User: A glutamate in a strand of this target meets a binder arginine with its side chain and a binder asparagine with its backbone. The protein is [ribosomal protein bS18]-alanine N-acetyltransferase from Peptoniphilaceae.

Target: MDNLSTREACTDDLEDIMRIEEESFTAPWSYDSWKRELENPLTYYEVLLYHDVIIGYVGAWLLGDQAHIGNVAIDGDFRGNGYGRYMMNHYLFAVYEKNIRAATLEVREDNVAAIALYESLGFELEGVRKNYYAHIKRDGLIYWKRW

Starting minibinder: RKVREYDENNPEQRKRMDRAVEKVLSTIKNWRLEELDGMGEKLEEAADEEDVPIRELFPRVMEVVAEKLGLDFEPFAERQGENAI

Computed backbone of the complex, before any changes:
């Protein structure tokens, strides 16, 4: 137990979300885009906390019984500790309790660590976006977990 | 499960995707949040009929649906190939 917890994200979390977002991605969403995403009634986001400090987030559009996961990140200083698996496992439980029965995400074909993590959580390959990352000539892999 | 490919540079696949989008949208009679309860099944049916991945179909449909419902829909951010886990 590493004093980890998860909870639903709220707009008070935006400063911490943006810190992680800007550190993690070369083309981060803007603050305003994140604010609109958190305020959207069709989305569900959670944050991961370590000693009450936000170190990760995950969220999806919930449509019928499907969760379309679009955003997953762990603070770079906390990667490699199993925290991504902890966060994702708790998130999947939370959306299952909201009557979700299938969750989907995409991952770049060369992201071996993320693929291994998602497969360990029961995600399976169901689609390929050919040359989705055209500037580096990489496919996007579409994974689904179905309960 | 069948693995489905989608290549935006393939004109035939673009046509199938366009048909799948139209199939889903044509089933919506009232533009209210309650109509979204069955949307997963509509997406799966159209994706099966046109042999396209649901994950590609979803954002194309949701751009229209969200606009009609007065909701903002941001297409999933392109993370330049990174899942930051």
């Amino acid at each position: 137990m590493d004093n980890l917890s998860t909870r639903e994200a709220c707009t008070d979390d935006l400063e911490d979300i943006m810190r992680i977002e800007e550190e993690s991605f070369t083309a981060p969403w803007s603050y305003d885009s994140w604010k609109r995403e958190l305020e959207n009634p069709l989305t569900y986001y959670e944050v991961l906390l370590y000693h009450d400090v936000i170190i990760g987030y995950v969220g999806a559009w919930l449509l019928g019984d499907q969760a379309h996961i679009g955003n997953v990140a762990i603070d770079g200083d906390f990667r490699g500790n199993g925290y991504g698996r902890y966060m994702m496992n708790h998130y999947l439980f939370a959306v299952y309790e909201k009557n979700i029965r299938a969750a989907t995400l995409e991952v770049r074909e060369d992201n071996v660590a993320a693929i291994a993590l998602y497969e360990s959580l029961g995600f399976e390959l169901e689609g390929v976006r050919k040359n989705y990352y055209a500037h580096i000539k990489r496919d996007g892999l579409i994974y689904w977990k179905r309960w | 499960r069948k693995v489905r490919e989608y290549d935006e540079n393939n004109p035939e696949q673009r046509k199938r995707m366009d048909r799948a989008v139209e199939k889903v949208l044509s089933t919506i009679k009232n533009w209210r949040l309650e109509e979204l309860d069955g949307m997963g099944e509509k997406l799966e049916e159209a994706a099966d009929e046109e042999d396209v991945p649901i994950r590609e179909l979803f954002p194309r449909v949701m751009e229209v649906v969200a606009e009609k419902l007065g909701l903002d829909f941001e297409p999933f951010a392109e993370r330049q190939g990174e899942n930051a886990i």

How should I read the substitutions?

Expert: The structures and binding effects, however believable, are computed rather than measured. Each round is compared with the parent, the best design so far, and only improvements carry forward. Substitutions are always in the binder.

User: What does F58I/E74K/Q80H do?

Expert: F58 touches target W61, L63 and H68, E74 pairs with target R36, and Q80 hydrogen-bonds to target T26. The set is predicted to be very harmful. Of those partners only H68 remains, so lost packing and reversed charge may both contribute.

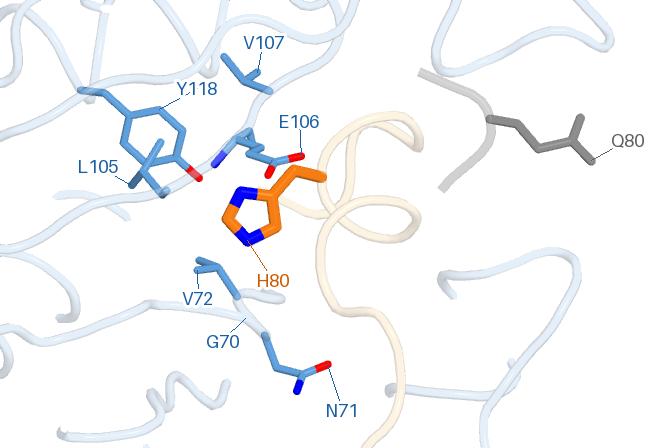
Q80H near target E106 and Y118, with the old binder overlaid on the new pose: old side chain gray, new orange, target residues blue. Here and below, any dashes link polar atoms that lie close in one sampled model; only those that persist from model to model count as bonds in the text.

User: And E5W/A66S?

Expert: E5 lies against target V128 and K130, while A66 has no steady partner. This pair is predicted to stabilize the complex greatly and becomes the parent. W5 keeps both neighbors, perhaps covering them better, S66 grazes target W61, and binder P75 gains target W29.

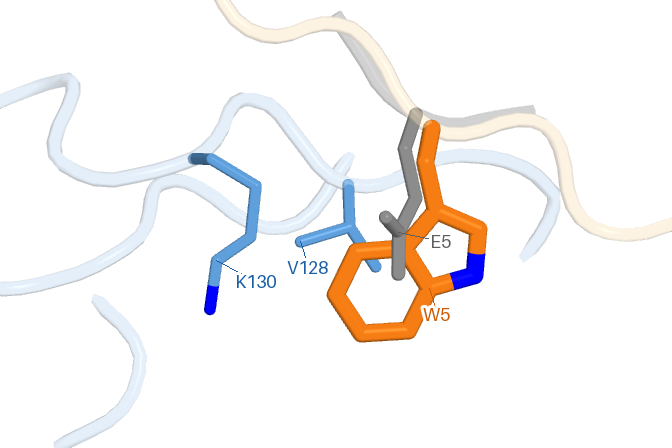
E5W beside target V128 and K130.

User: What about R4K/W5V/N83P?

Expert: R4 and W5 run along the target strand around V128, and N83 hydrogen-bonds to target Y118 and the E106 backbone. The change is predicted to destabilize the complex severely. Strand pairing survives, but V5 leaves V128 and proline loses both asparagine bonds, a plausible cost.

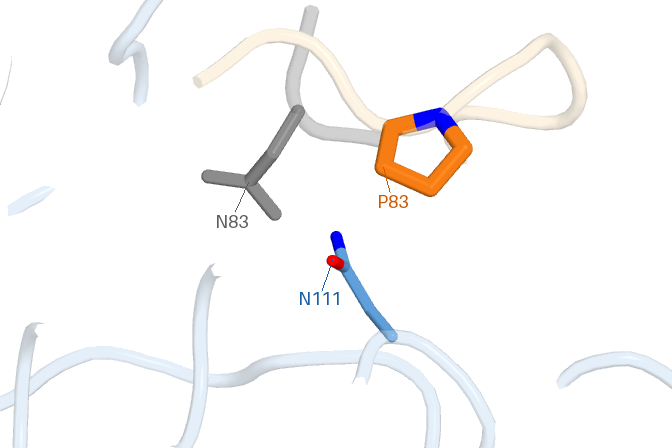
N83P near target N111, with the old binder overlaid.

User: How does K29E/I54T/Q80R fare?

Expert: K29 has no lasting contact, I54 touches target W144, and Q80 now rests on target Y132 and Y133. The trio is predicted to be helpful and is kept. T54 retains W144, and R80 forms a salt bridge with target E106, a likely benefit, though it is not tested alone.

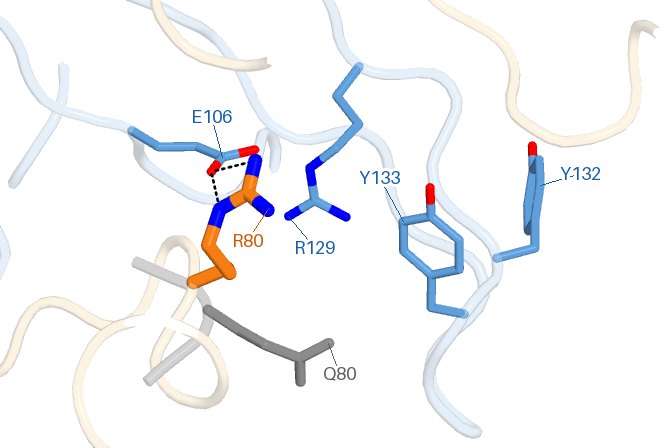
Q80R among target E106, R129, Y132 and Y133.

User: What follows from V3I/Y6I/N83Y?

Expert: V3 covers target L125 to G127, Y6 pairs with the target backbone at V128 and K130, and N83 bonds to target E106 and Y118. The result is predicted to be very harmful. Both isoleucines preserve their contacts, but Y83 bonds to target I69 instead, suggesting the ring fits this polar site poorly.

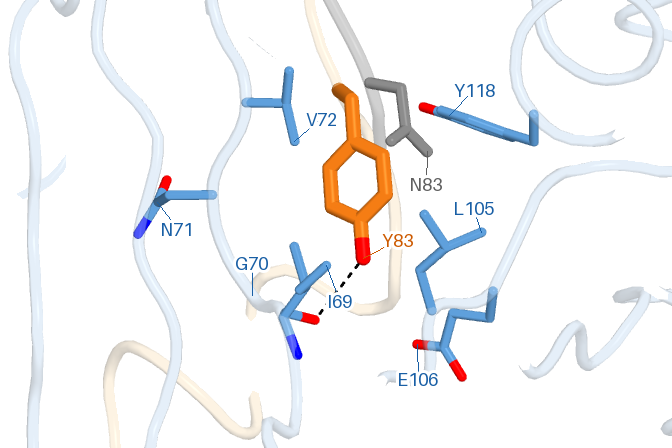
N83Y among target I69, E106 and Y118.

User: And R4K/M62Q?

Expert: R4 makes backbone bonds to target E126 and V128, and M62 leans on target W61 and L63. Together they are predicted to destabilize the complex greatly. K4 keeps its bonds, while Q62 loses L63, possibly because an amide suits that greasy patch badly.

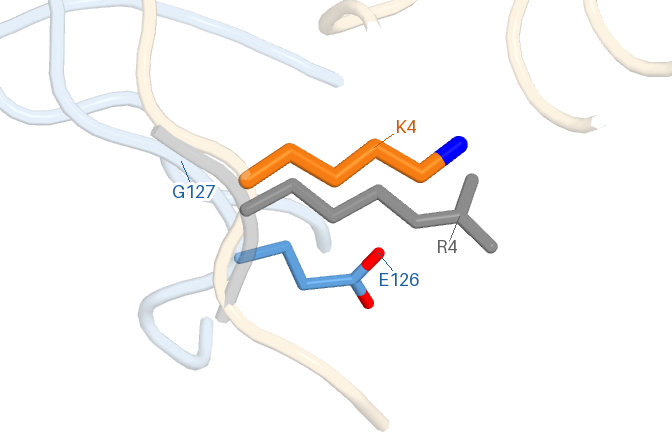
R4K beside target E126 and G127.

User: What happens with Y6F/R80A?

Expert: Y6 pairs with the target strand, and R80 bridges to target E106. This is predicted to be harmful. F6 preserves the pairing, whereas A80 touches only target G70, so the missing salt bridge is the likelier cause.

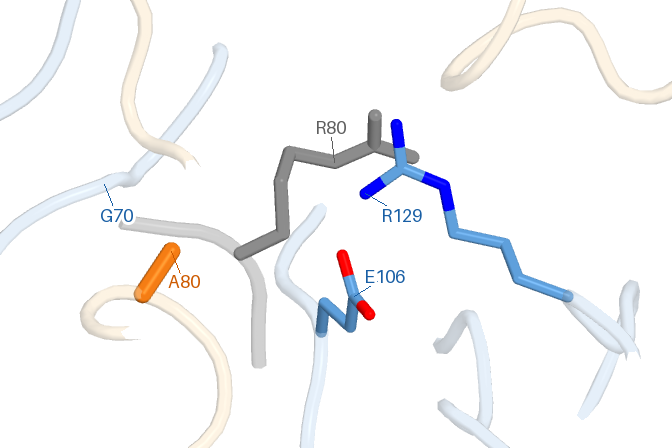
R80A near target G70, E106 and R129.

User: How about E56Q/S66V?

Expert: E56 pairs with target R129 near the like-charged target E106, and S66 skims target W61. The pair is predicted to destabilize the complex. Q56 hydrogen-bonds to E106 and V66 settles against W61, but these apparently do not repay the lost salt bridge.

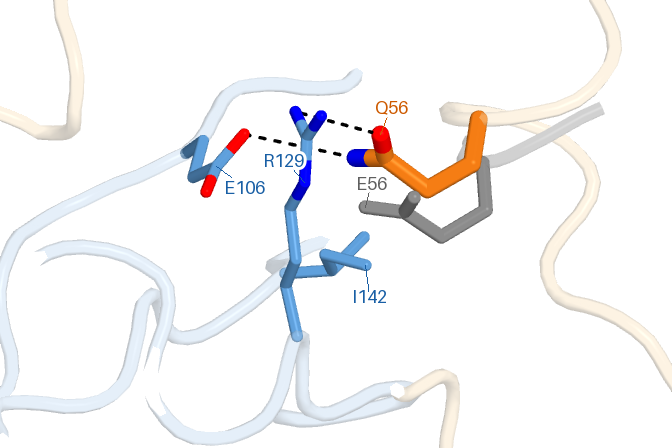
E56Q among target E106, R129 and I142.

User: And R1K/E56D/D72I?

Expert: R1 touches target E126 and R146, while E56 and D72 pair with target R129 and R36. These substitutions are predicted to be highly harmful. D56 keeps its bridge, but I72 cannot form one, which may explain part of the damage.

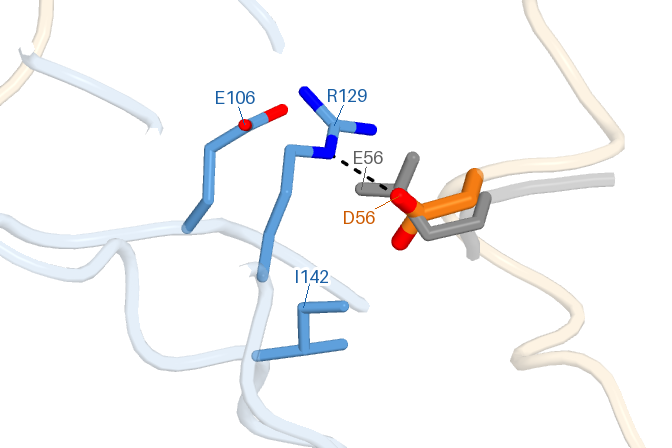
E56D near target E106, R129 and I142.

User: What does D7P/E8D/E56H bring?

Expert: D7 touches target K130, E8 has no steady partner, and E56 bridges to target R129. The set is predicted to be harmful. P7 makes only faint contact, D8 reaches target N131, and H56 hydrogen-bonds to target E106, R129 and Y132. Again, hydrogen bonds may not replace a charge pair.

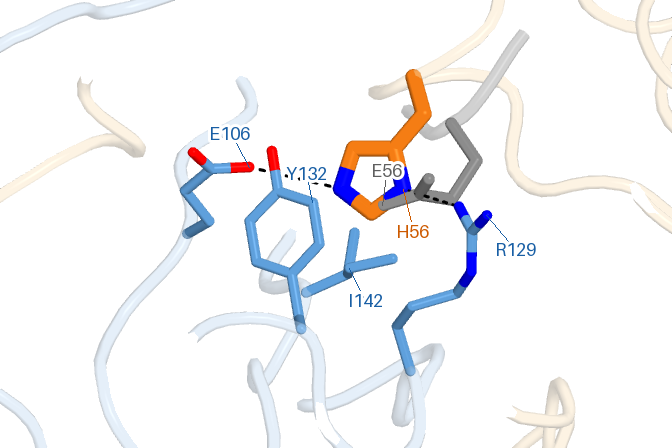
E56H among target E106, R129 and Y132.

User: What about M39G/E44W/F58T?

Expert: M39 and F58 share target L63, and E44 engages target Q66 and R146. The combination is predicted to destabilize the complex severely. No reliable bound arrangement emerges, so blaming lost packing and charge pairing is only an inference.

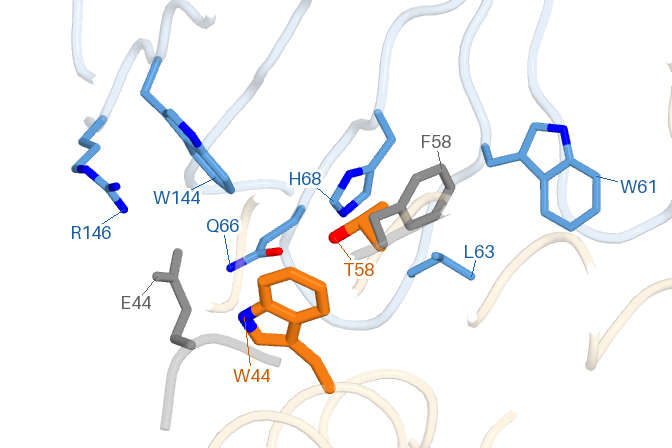
F58T and E44W near target L63, Q66, H68 and R146.

User: And V3Y/F58L?

Expert: V3 spans target L125 to G127, and F58 contacts target L63 and H68. This pair is predicted to be very harmful. Y3 loses G127 and L58 loses L63, suggesting that shape matters as well as hydrophobicity.

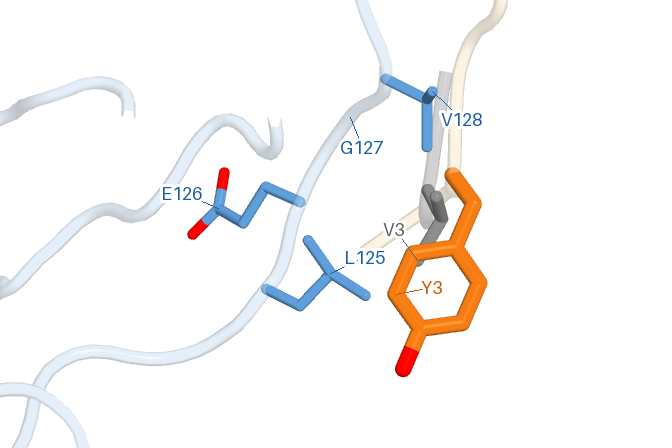
V3Y along target L125 to V128.

User: How does L36H/P75E/R79P turn out?

Expert: L36 touches target L42, P75 meets target W29, and R79 engages target E21, F25 and N71. It is predicted to destabilize the complex greatly. The binder's placement becomes uncertain; proline may disrupt the helix while removing the salt bridge to E21.

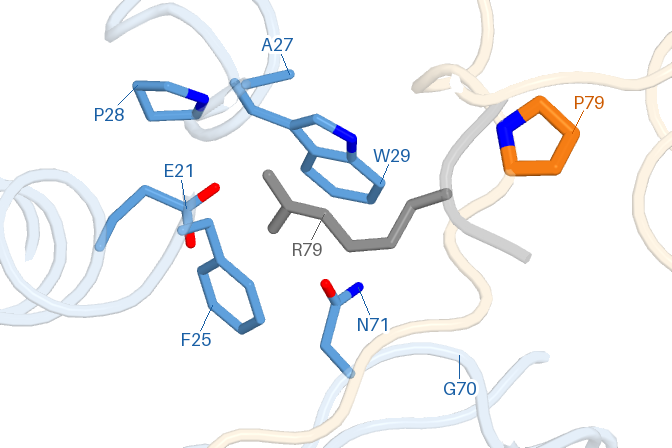
R79P near target E21, F25, W29 and N71.

User: What of E8R/R55M/D72E?

Expert: E8 lacks a steady partner, R55 bonds to the target backbone at I69 and T104, and D72 pairs with target R36. The trio is predicted to be highly harmful. R8 reaches target N131 and E72 keeps the bridge, so suspicion falls on methionine, which cannot donate arginine's hydrogen bonds.

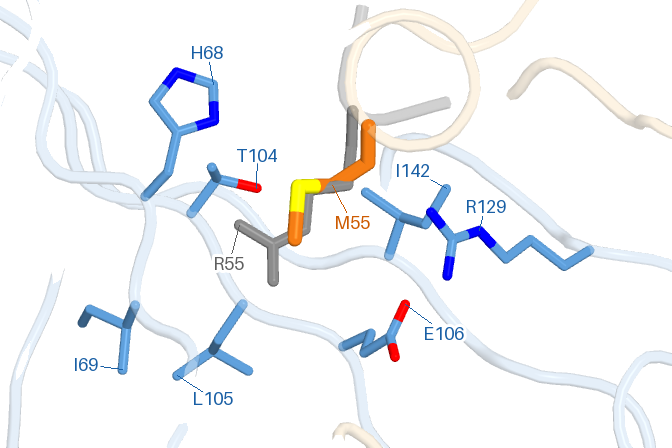
R55M among target H68, I69, T104 and E106.

User: And V3H/L36M/R80N?

Expert: V3 covers target L125 to G127, L36 touches target L42, and R80 pairs with target E106. The set is predicted to destabilize the complex strongly. M36 retains L42, H3 loses G127, and N80 shifts to target Y132 and Y133. Those departures probably outweigh the new hydrogen bonds.

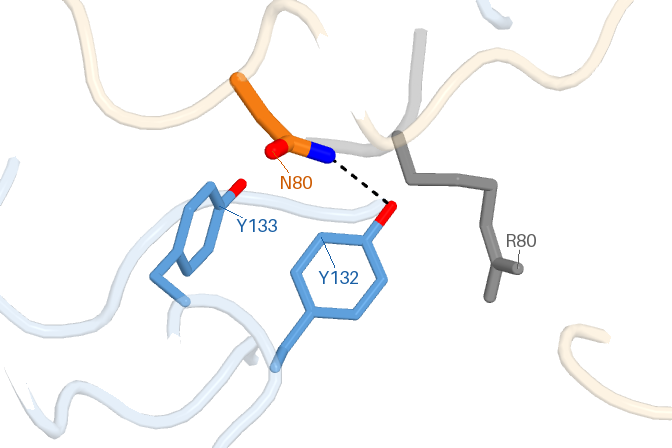
R80N beside target Y132 and Y133, with the old binder overlaid.

User: What does W5V/P59Y/E82Q do?

Expert: W5 touches target V128 and K130, P59 has no regular partner, and E82 rests on target F25. This is predicted to be helpful and gives the new parent. V5 keeps K130, Q82 keeps F25, and Y59 reaches target E106. The added contact, or removing a proline from a helix, could explain the gain.

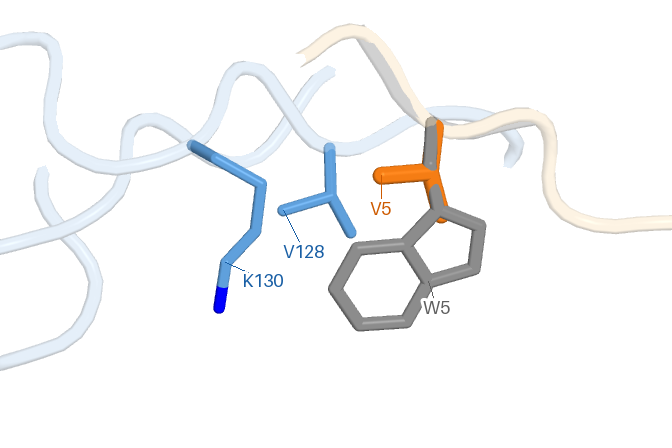
W5V beside target V128 and K130.

User: How about G40L/F76Y/I85W?

Expert: G40 bonds to target Q66, F76 touches target W61, I69 and G70, and I85 fills a target pocket including V72, I74, A114 and L117. The change is predicted to be harmful. L40 adds target L63, Y76 bonds to target H68, and W85 reaches target M87 and M88. These gains do not explain the outcome.

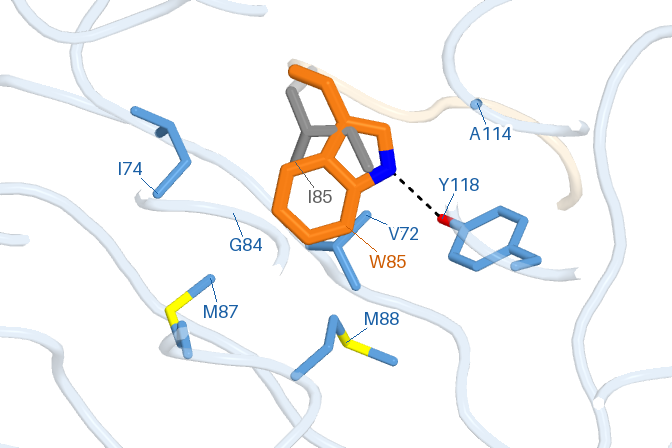
I85W among target V72, I74, M87, M88 and Y118.

User: And Q82I/I85V?

Expert: Q82 lies against target F25, and I85 occupies that same pocket. The pair is predicted to destabilize the complex. I82 only brushes F25, and V85 keeps just target A114 and L117, probably leaving the pocket underfilled.

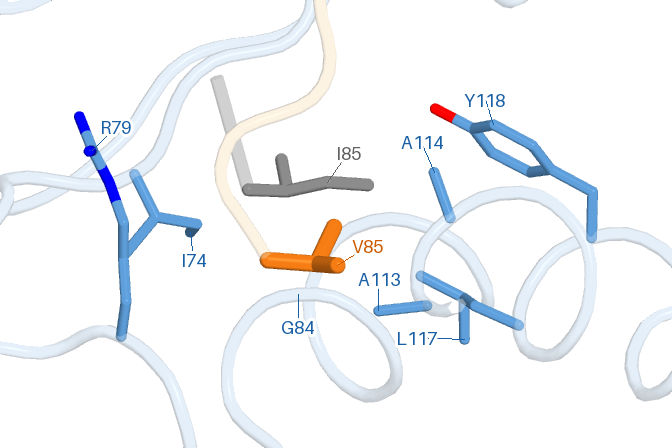
I85V near target I74, A114, L117 and Y118.

User: What happens with V3W/D72I/R80F?

Expert: V3 lies along the target strand, while D72 and R80 pair with target R36 and E106. These substitutions are predicted to be very harmful. W3 adds target V128, I72 touches R36 and F80 meets target G70, but both salt bridges vanish, the likely cost.

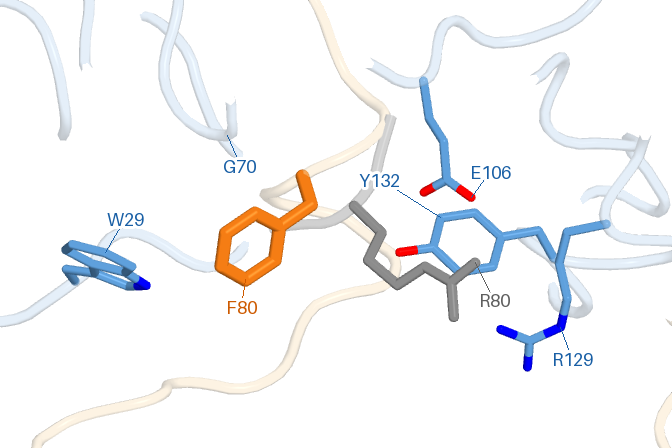
R80F near target G70, E106 and Y132.

User: Which design is best overall?

Expert: The parent from round sixteen, which differs from the start by E5V/K29E/I54T/P59Y/A66S/Q80R/E82Q. Together these are predicted to stabilize the complex greatly, and the interface is modelled with confidence.

Its sequence: RKVRVYDENNPEQRKRMDRAVEKVLSTIENWRLEELDGMGEKLEEAADEEDVPTRELFYRVMEVVSEKLGLDFEPFAERRGQNAI

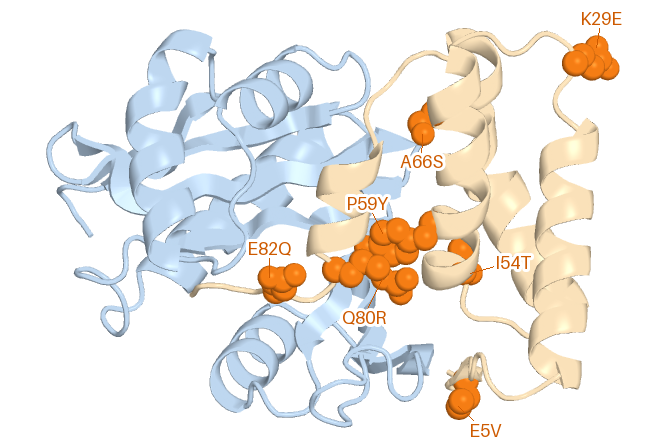
The whole final complex, target pale blue and binder pale orange, with side chains that differ from the start as orange spheres.

User: What does this target want from a binder?

Expert: Substitutions come in groups, so individual preferences are inferred. The predictions favor binder arginines at 55 and 80 around target E106, another at 79 facing target E21, and acids at 44, 56 and 72 facing target R146, R129 and R36. They also favor binder F58 and M62 against target L63, a small hydrogen-bonding amide at 83, and isoleucine at 85 in the hydrophobic pocket. Binder positions 4 to 6 supply strand pairing, with a compact valine at 3 beside them.

The predictions disfavor designs that trade salt bridges for neutral contacts, shrink the ring at 58, resize the side chain at 85, or put proline at 79 or 83.